# A nanobody against an Ignavibacteriales sorting-domain protein

Our target was a secretion system C-terminal sorting domain-containing protein from Ignavibacteriales.

Target sequence: MYAVLDQENAITEIHEDNNKGYNILGVSPVLGLEDAANILPEDYALYQSYPNPFNPSTTIKYSIPNSDIVNIKVFDILGREVAVLLNEYKPAGTYNIEFNASRFASGVYFYQLHSGNFVETKKMVLLK

Starting nanobody, numbered sequentially like the target: EVQLVESGGGLVQAGGSLRLSCVASGITFSELPNAWYRQPPGNERDWVATIYDTDPLDADSVKGRFTVSRDNAKNTLYLQMNSLEPEDTATYYCWDLLRAIWGQGTLVTVSS

Co-folded model of the target and the binder:
Amino acid sequence: MYAVLDQENAITEIHEDNNKGYNILGVSPVLGLEDAANILPEDYALYQSYPNPFNPSTTIKYSIPNSDIVNIKVFDILGREVAVLLNEYKPAGTYNIEFNASRFASGVYFYQLHSGNFVETKKMVLLK
Amino acid sequence: EVQLVESGGGLVQAGGSLRLSCVASGITFSELPNAWYRQPPGNERDWVATIYDTDPLDADSVKGRFTVSRDNAKNTLYLQMNSLEPEDTATYYCWDLLRAIWGQGTLVTVSS
């Protein structure tokens, strides 16, 4: 979003509540309030991580249509939880989160999105 | 509405065999991991065996004695347990990774 020469909003929004205010306000250095609102998802989605295969980092994209707690976990091929990438409140929107697997062995992993009643799991392959 | 139901547990003599079943309803099993875990009395839940795609894996503690399998036509996960020992006494749980759900468990008691 392009902001006009009115700096009080940009500066004020940085002071104490800048990150949360930014998400709620939908203003960014590049995108404005209208752009953020226009991209609000209508459905939950968990996208294939990219790159895949990956070494050692990959990006997981997801969408939530309702503000709620978002949980993202990583599991190994035995079905054991090996990492929690996110467990916090998120406003409705589309997000990216990085998984850095530098401490993990090469192999198949699963990542799972849980928010509200929505649960979805996808596969990713670490090739070191 | 989505659930896993284990059955086939019971009392068995050491050296005996049991086959546990886990029937899924509300979903079909996929290529993602399905697993058996067990919780011995007074202990934490431990991994026993997993089938991923068509490849079974088992824990060292049950090495070669337990076999996990899946029957897609019956939507059922199995655990064949042979050469049972008293240390195998536990509640056995079915796990489905796709939906992040556990079954209610079936108790296996192995007596000397």

Every structure and binding outcome here was computed, not measured.

## CDR3 and CDR2

We began with L97T in the binder's CDR3. Leu97 lay against the target's Phe75 and Phe110, and its backbone hydrogen-bonded to the target's Gln112. The mutant was predicted to perform far worse than the starting design. It had no reliable placement on the target, so we could only suspect that, in this setting, a short polar side chain covered those rings poorly.

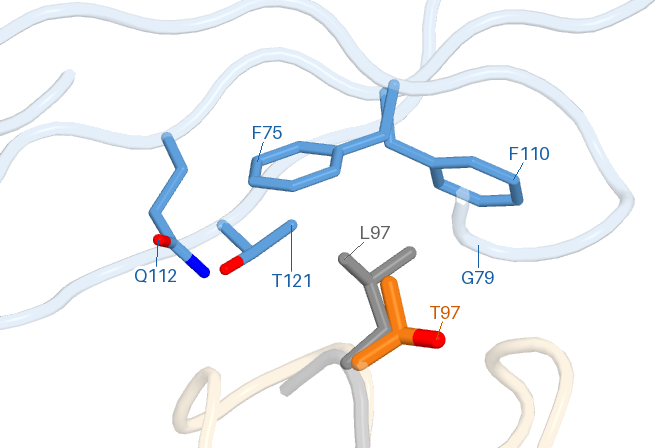
L97T, overlaid on the earlier pose near target Phe75, Phe110 and Gln112, with the old side chain gray, the new one orange and target residues blue. Each close-up shows one of several predicted models, with close polar atoms joined by dashes; the description keeps to bonds found in a majority of the models.

Next came D58E in CDR2, where Asp58 had no consistent contact with the target. With it in place, the binder roughly matched the starting design in the prediction. Glu58 found no steady partner either, so lengthening the acid presumably mattered little, and we kept aspartate.

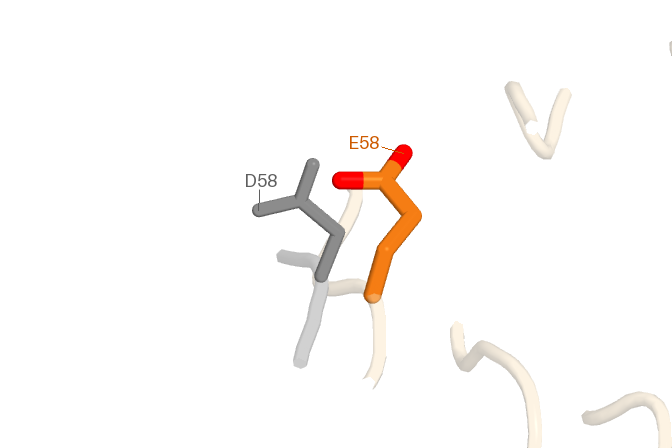
D58E, with no target residue near enough to be drawn.

T50Y, also in CDR2, replaced a threonine that rested on the target's Leu78 and hydrogen-bonded to its backbone. The computed verdict was a severe impairment. The complex could not be modelled with confidence; a tyrosine may simply have been too large to sit so close to the target's loop.

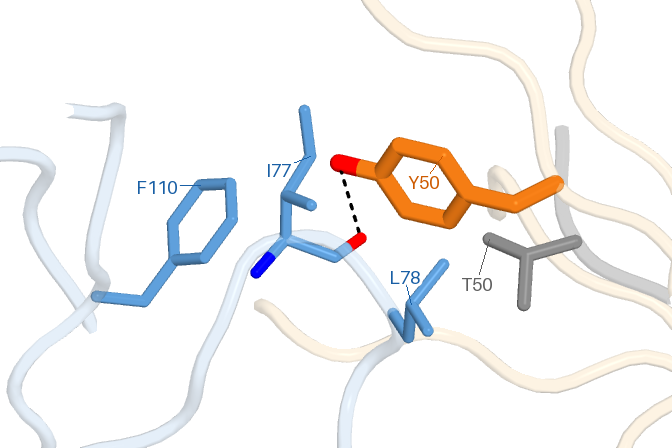
T50Y beside target Ile77, Leu78 and Phe110.

We then paired T50N with Y52A, changing that same threonine and a CDR2 tyrosine that lay against the target's Ile77, Val108 and Phe110. This mutant was predicted to be a much weaker binder, again without a dependable pose. Losing the ring or disturbing the hydrogen bond could each have been responsible.

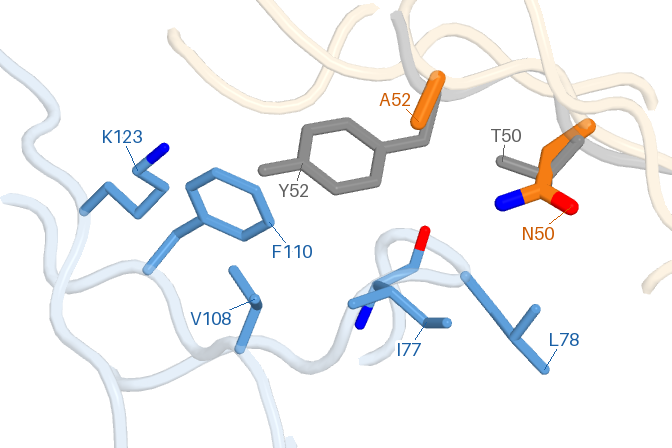
T50N and Y52A, overlaid on the earlier pose near target Ile77, Leu78, Val108 and Phe110.

## The target's strands

Now consider L32F in CDR1 together with A100S in CDR3. Leu32 sat on the target's Phe110 and Thr121, while Ala100 only grazed its Gln112. The pair helped predicted binding greatly, and this became the best design so far.

Phe32 kept both contacts and reached the target's Lys122, while Ser100 hydrogen-bonded to Gln112. Elsewhere, the binder's Tyr37 bonded to the backbone of target Gly79 and its Trp47 met target Arg80, although its Tyr52 left Val108. A broader ring and a new hydroxyl both made chemical sense, but we could not divide the credit.

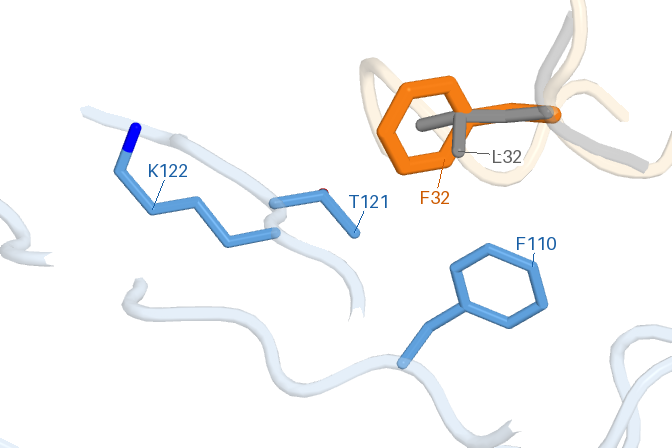
L32F against target Phe110, Thr121 and Lys122.

On that background we made R99H, at a CDR3 arginine that just brushed the target's Val119. Its predicted affinity exceeded that of the best design so far, and we carried it forward. His99 touched Val119 just as lightly, and the binder's Phe32 lost Lys122, so the contacts did not explain the gain.

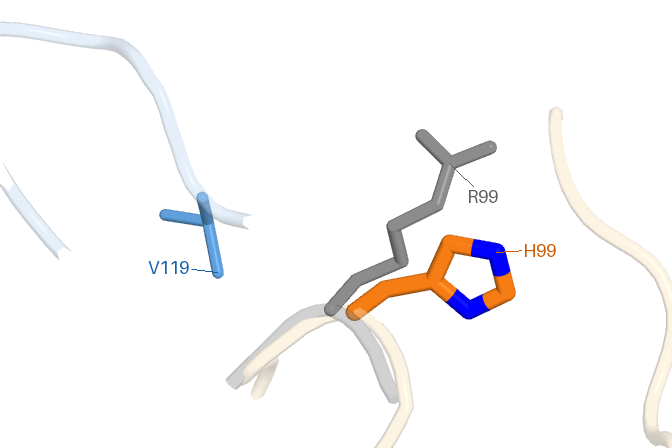
R99H near target Val119.

W95Y and H99I came together in CDR3. Trp95 at this stage only skimmed the target's Phe75 and Gly79, as His99 did Val119. The mutant was predicted to perform far worse than the best design so far. Both new residues kept those faint contacts, and the binder's Tyr52 even regained target Val108, leaving no evident cause at the interface.

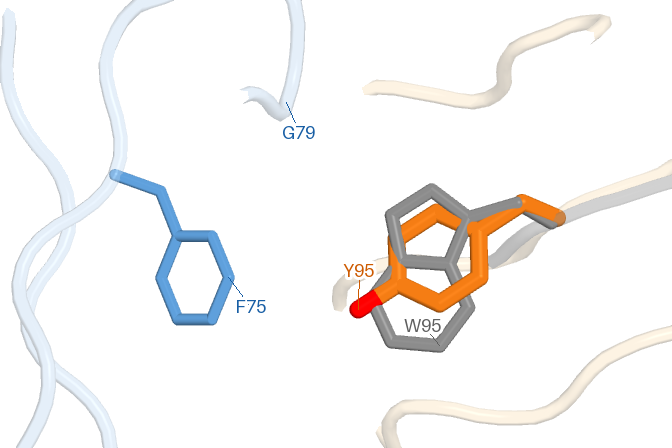
W95Y near target Phe75 and Gly79.

## Around the target's Leu78

A35S changed a CDR1 alanine that made slight contact with the target's Leu78. In the model, the binder about matched the best design so far, and we kept alanine. Ser35 did hydrogen-bond to the Leu78 backbone. Perhaps that bond only repaid the cost of taking a hydroxyl out of water.

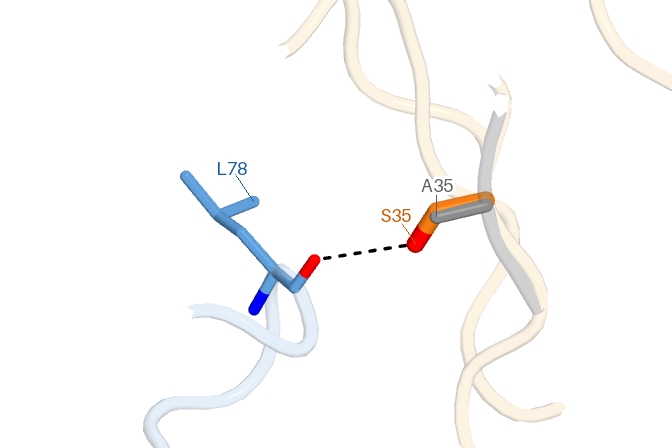
A35S beside target Leu78.

The next mutant combined F32Y, A35T, L57P and S100I. On the target, Phe32 had covered Phe110 and Thr121, Ala35 had grazed Leu78, CDR2's Leu57 had lain against Ile77 and Leu78, and Ser100 had bonded to Gln112. The prediction was a large impairment.

Yet Tyr32 kept its packing and bonded to the Thr121 backbone, Thr35 bonded to the Leu78 backbone, and Ile100 met the target's Gln112, His114 and Val119. Against that, Pro57 lost Ile77, the serine's hydrogen bond disappeared, and the binder's Leu98 lost its backbone bond to Thr121. Those losses may have outweighed the additions.

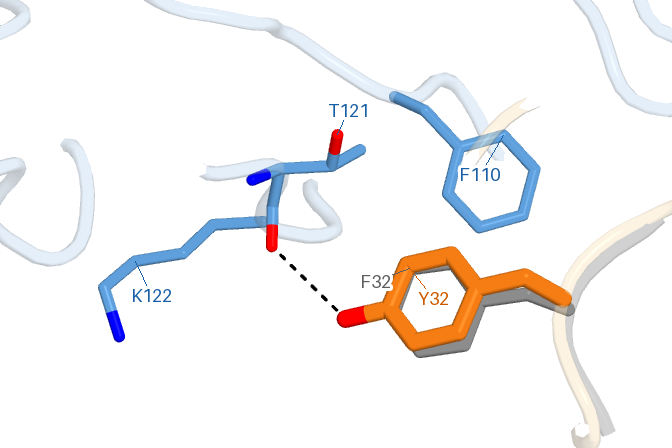
F32Y against target Phe110, Thr121 and Lys122.

## The target's hydrophobic patch

P33Y, T50I, W95N and L97R touched all three CDRs. Pro33 had rested on the target's Ile77 and Phe110, Thr50 had held Leu78, Trp95 had skimmed Phe75 and Gly79, and Leu97 had covered Phe75 and Phe110 while bonding to Gln112. The mutant was computed to be a far weaker binder, and no trustworthy pose emerged. A charge facing aromatic rings, a lost hydroxyl and extra bulk were all plausible culprits.

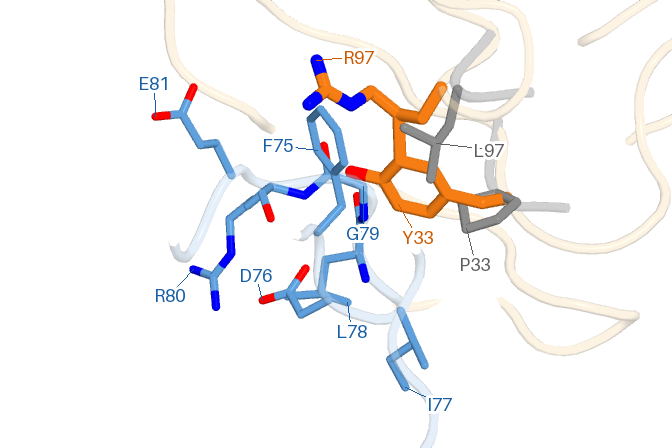
L97R and P33Y, overlaid on the earlier pose near target Phe75 and the loop from Asp76 to Arg80.

Y52L with L97I kept both positions hydrophobic. Tyr52 had bridged the target's Ile77 and Phe110, and Leu97 had its contacts with Phe75, Phe110 and Gln112. The pair hurt predicted binding badly.

Ile97 preserved all of those contacts, but Leu52 reached only Ile77. The binder's Pro33 also lost Ile77, though its Trp95 settled against Phe75. Losing the aromatic ring next to Phe110 was a reasonable suspect, but neither substitution was isolated.

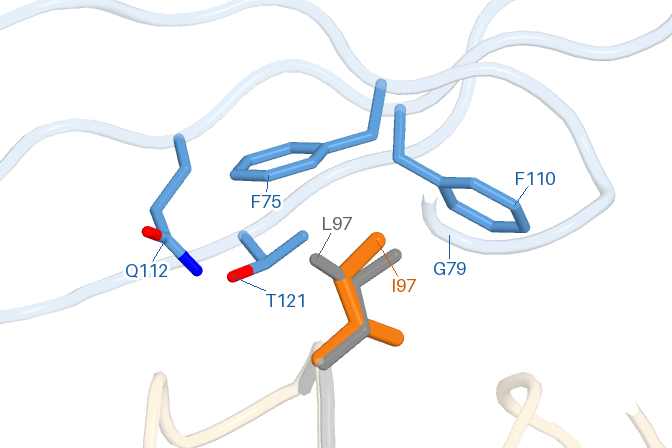
L97I near target Phe75, Phe110 and Gln112.

We then revisited L97T alone, removing that same leucine from the target's Phe75 and Phe110, now with Phe32, His99 and Ser100 present. Its predicted affinity trailed far behind that of the best design so far. This time there was a pose to read: Thr97 kept Phe75 and the backbone bond to Gln112, but traded Phe110 for Gly79. With nothing else changed, the smaller side chain probably left the patch less well covered.

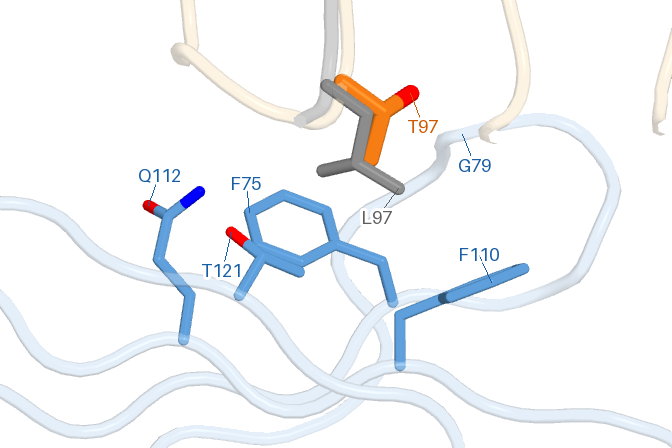
L97T near target Phe75, Gly79, Phe110 and Gln112.

## CDR1 and the target's loop

Next were P33L, Y52K, L57K and L98F. Pro33 and Tyr52 had both touched the target's Ile77 and Phe110, Leu57 had touched Ile77 and Leu78, and CDR3's Leu98 had bonded through its backbone to Thr121. The mutant was expected to perform far worse than the best design so far.

Leu33 shifted to Leu78 and Gly79, Lys52 kept only Ile77, and Lys57 only Leu78. Phe98 retained the bond and added packing against Thr121, which the binder's Phe32 lost, while its Trp95 gained Phe75. Uncovering Phe110 and bringing charges to a greasy surface seemed the likely costs.

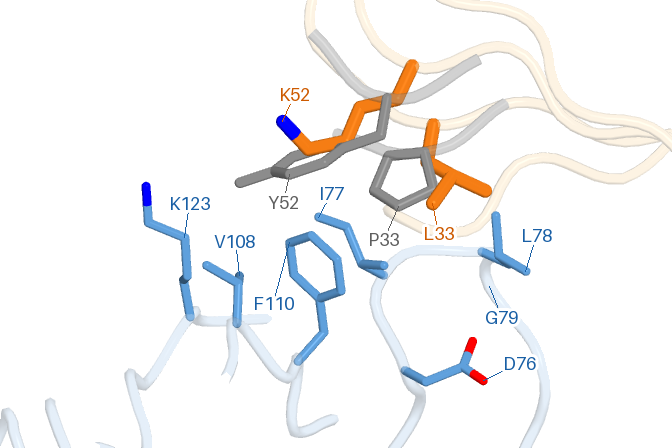
P33L and Y52K near target Ile77, Leu78, Gly79 and Phe110.

P33W, on its own, replaced the proline resting on the target's Ile77 and Phe110. With it, the binder fell far short of the best design so far in the prediction.

Notice that Trp33 kept both contacts and added Leu78 and Gly79, and that the binder's Tyr52 gained a hydrogen bond to target Lys123. However, its Thr50 no longer nestled against Leu78. The large ring may have crowded the fit, or CDR1 may have needed proline's rigidity.

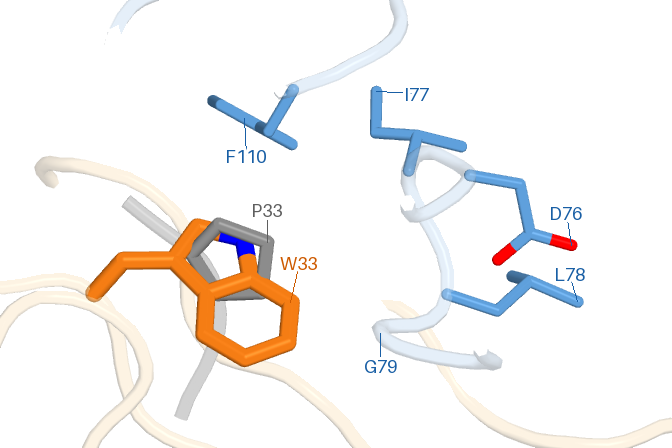
P33W against target Ile77, Leu78, Gly79 and Phe110.

We also combined P33F, Y52E, L57M and S100Y. These replaced the proline and tyrosine on the target's Ile77 and Phe110, the leucine on Ile77 and Leu78, and the serine bonded to Gln112. The computed outcome was a heavy impairment, with no credible pose. An acid facing hydrophobic residues and a bulky replacement for proline were possible causes, but we could not separate them.

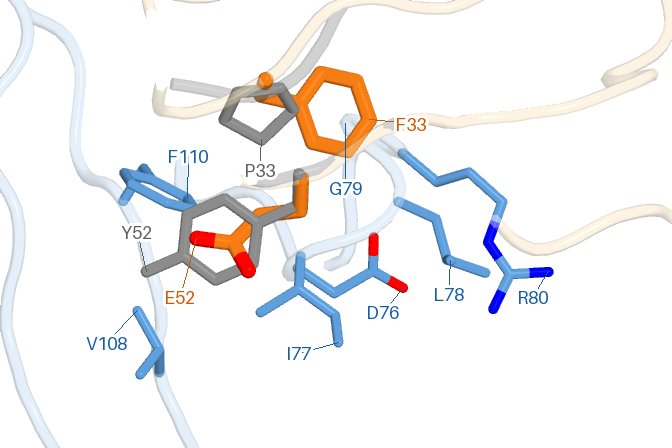
P33F and Y52E, overlaid on the earlier pose near target Ile77, Leu78, Val108 and Phe110.

## Across the loop and strands

Another mutant joined D55T and L57Y in CDR2 with L97T and L98A in CDR3. Asp55 had no steady partner, and Leu57 lay on the target's Ile77 and Leu78. Leu97 covered Phe75 and Phe110 and bonded to Gln112, while Leu98 bonded to Thr121. This mutant was predicted to be a stronger binder and became the best design so far.

Thr55 stayed clear of the target, Tyr57 kept both loop contacts, and Thr97 again traded Phe110 for Gly79. Ala98 now made backbone bonds to both Gln112 and Thr121. The binder's Phe32 regained Lys122, its Pro33 gained Gly79 and its Trp95 gained Phe75, while its Tyr37 lost the bond to Gly79.

So a substitution that had twice been harmful alone was acceptable in company. Perhaps smaller side chains at both 97 and 98 let CDR3 settle against the strands, or Tyr57 compensated; no mutant isolated the cause.

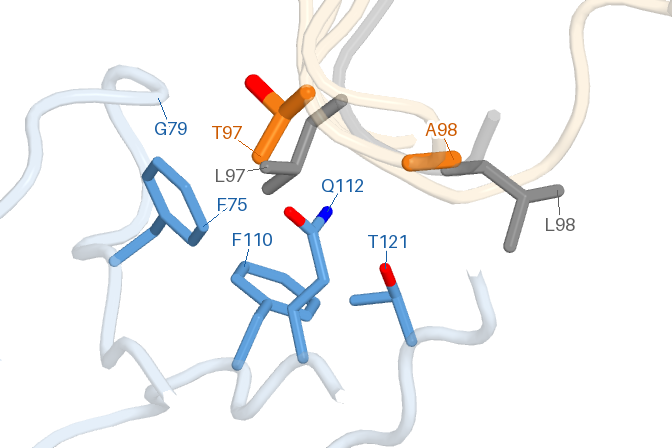
L97T and L98A near target Phe75, Gly79, Phe110, Gln112 and Thr121.

From there we made P33T and Y52M. Pro33 had touched the target's Ile77, Gly79 and Phe110, and Tyr52 its Ile77 and Phe110. The pair sharply hurt predicted binding, and the placement became uncertain. Even a compact residue at 33 and a hydrophobic one at 52 apparently could not together replace the two rings.

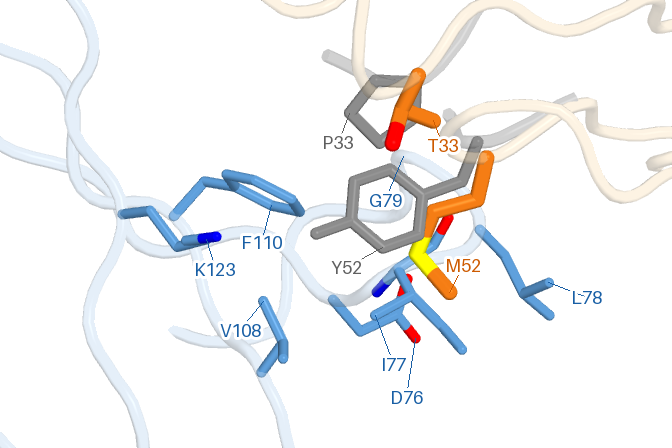
P33T and Y52M, overlaid on the earlier pose near target Ile77, Gly79 and Phe110.

## What the target asked of a binder

The best design overall carried L32F, D55T, L57Y, L97T, L98A, R99H and A100S. It was predicted to bind far better than the start, with a confidently modelled interface.

Its sequence: EVQLVESGGGLVQAGGSLRLSCVASGITFSEFPNAWYRQPPGNERDWVATIYDTTPYDADSVKGRFTVSRDNAKNTLYLQMNSLEPEDTATYYCWDTAHSIWGQGTLVTVSS

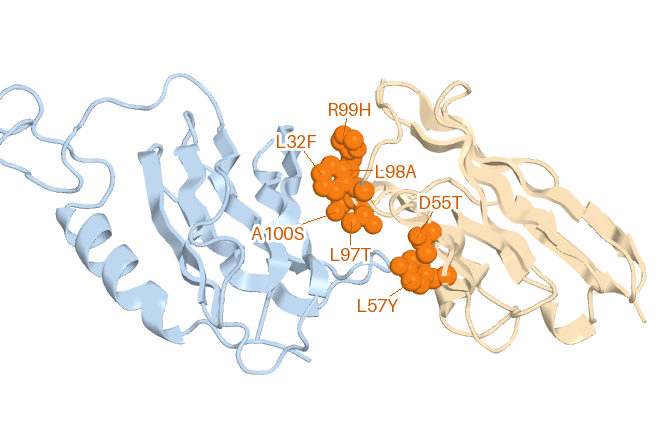
The final complex, with the target pale blue, the binder pale orange and the side chains that differ from the start as orange spheres.

The predictions favored covering the target's Phe75, Phe110, Ile77 and Leu78 with closely fitting, mostly hydrophobic side chains. On the binder, that meant phenylalanine at 32, proline at 33, tyrosine at 52, leucine or tyrosine at 57, and tryptophans at 47 and 95. Every mutant that changed Pro33 or Tyr52 fared much worse, although Tyr52 was never changed alone.

They also favored hydrogen bonds around that patch: a small hydroxyl-bearing Thr50 to the backbone of target Leu78, Trp95 to the Gly79 backbone, Ser100 to Gln112, and the binder's backbone at 97 and 98 to Gln112 and Thr121. Position 97 preferred leucine to threonine unless the changes at 55, 57 and 98 came too. Histidine beat arginine at 99 for no visible reason, while conservative changes at 35 and 58 made little difference.

The predictions argued against bulk at 33 or 50 and, less directly, against charges facing the hydrophobic patch. Above all, they favored a good overall fit, since extra contacts alone often brought no gain.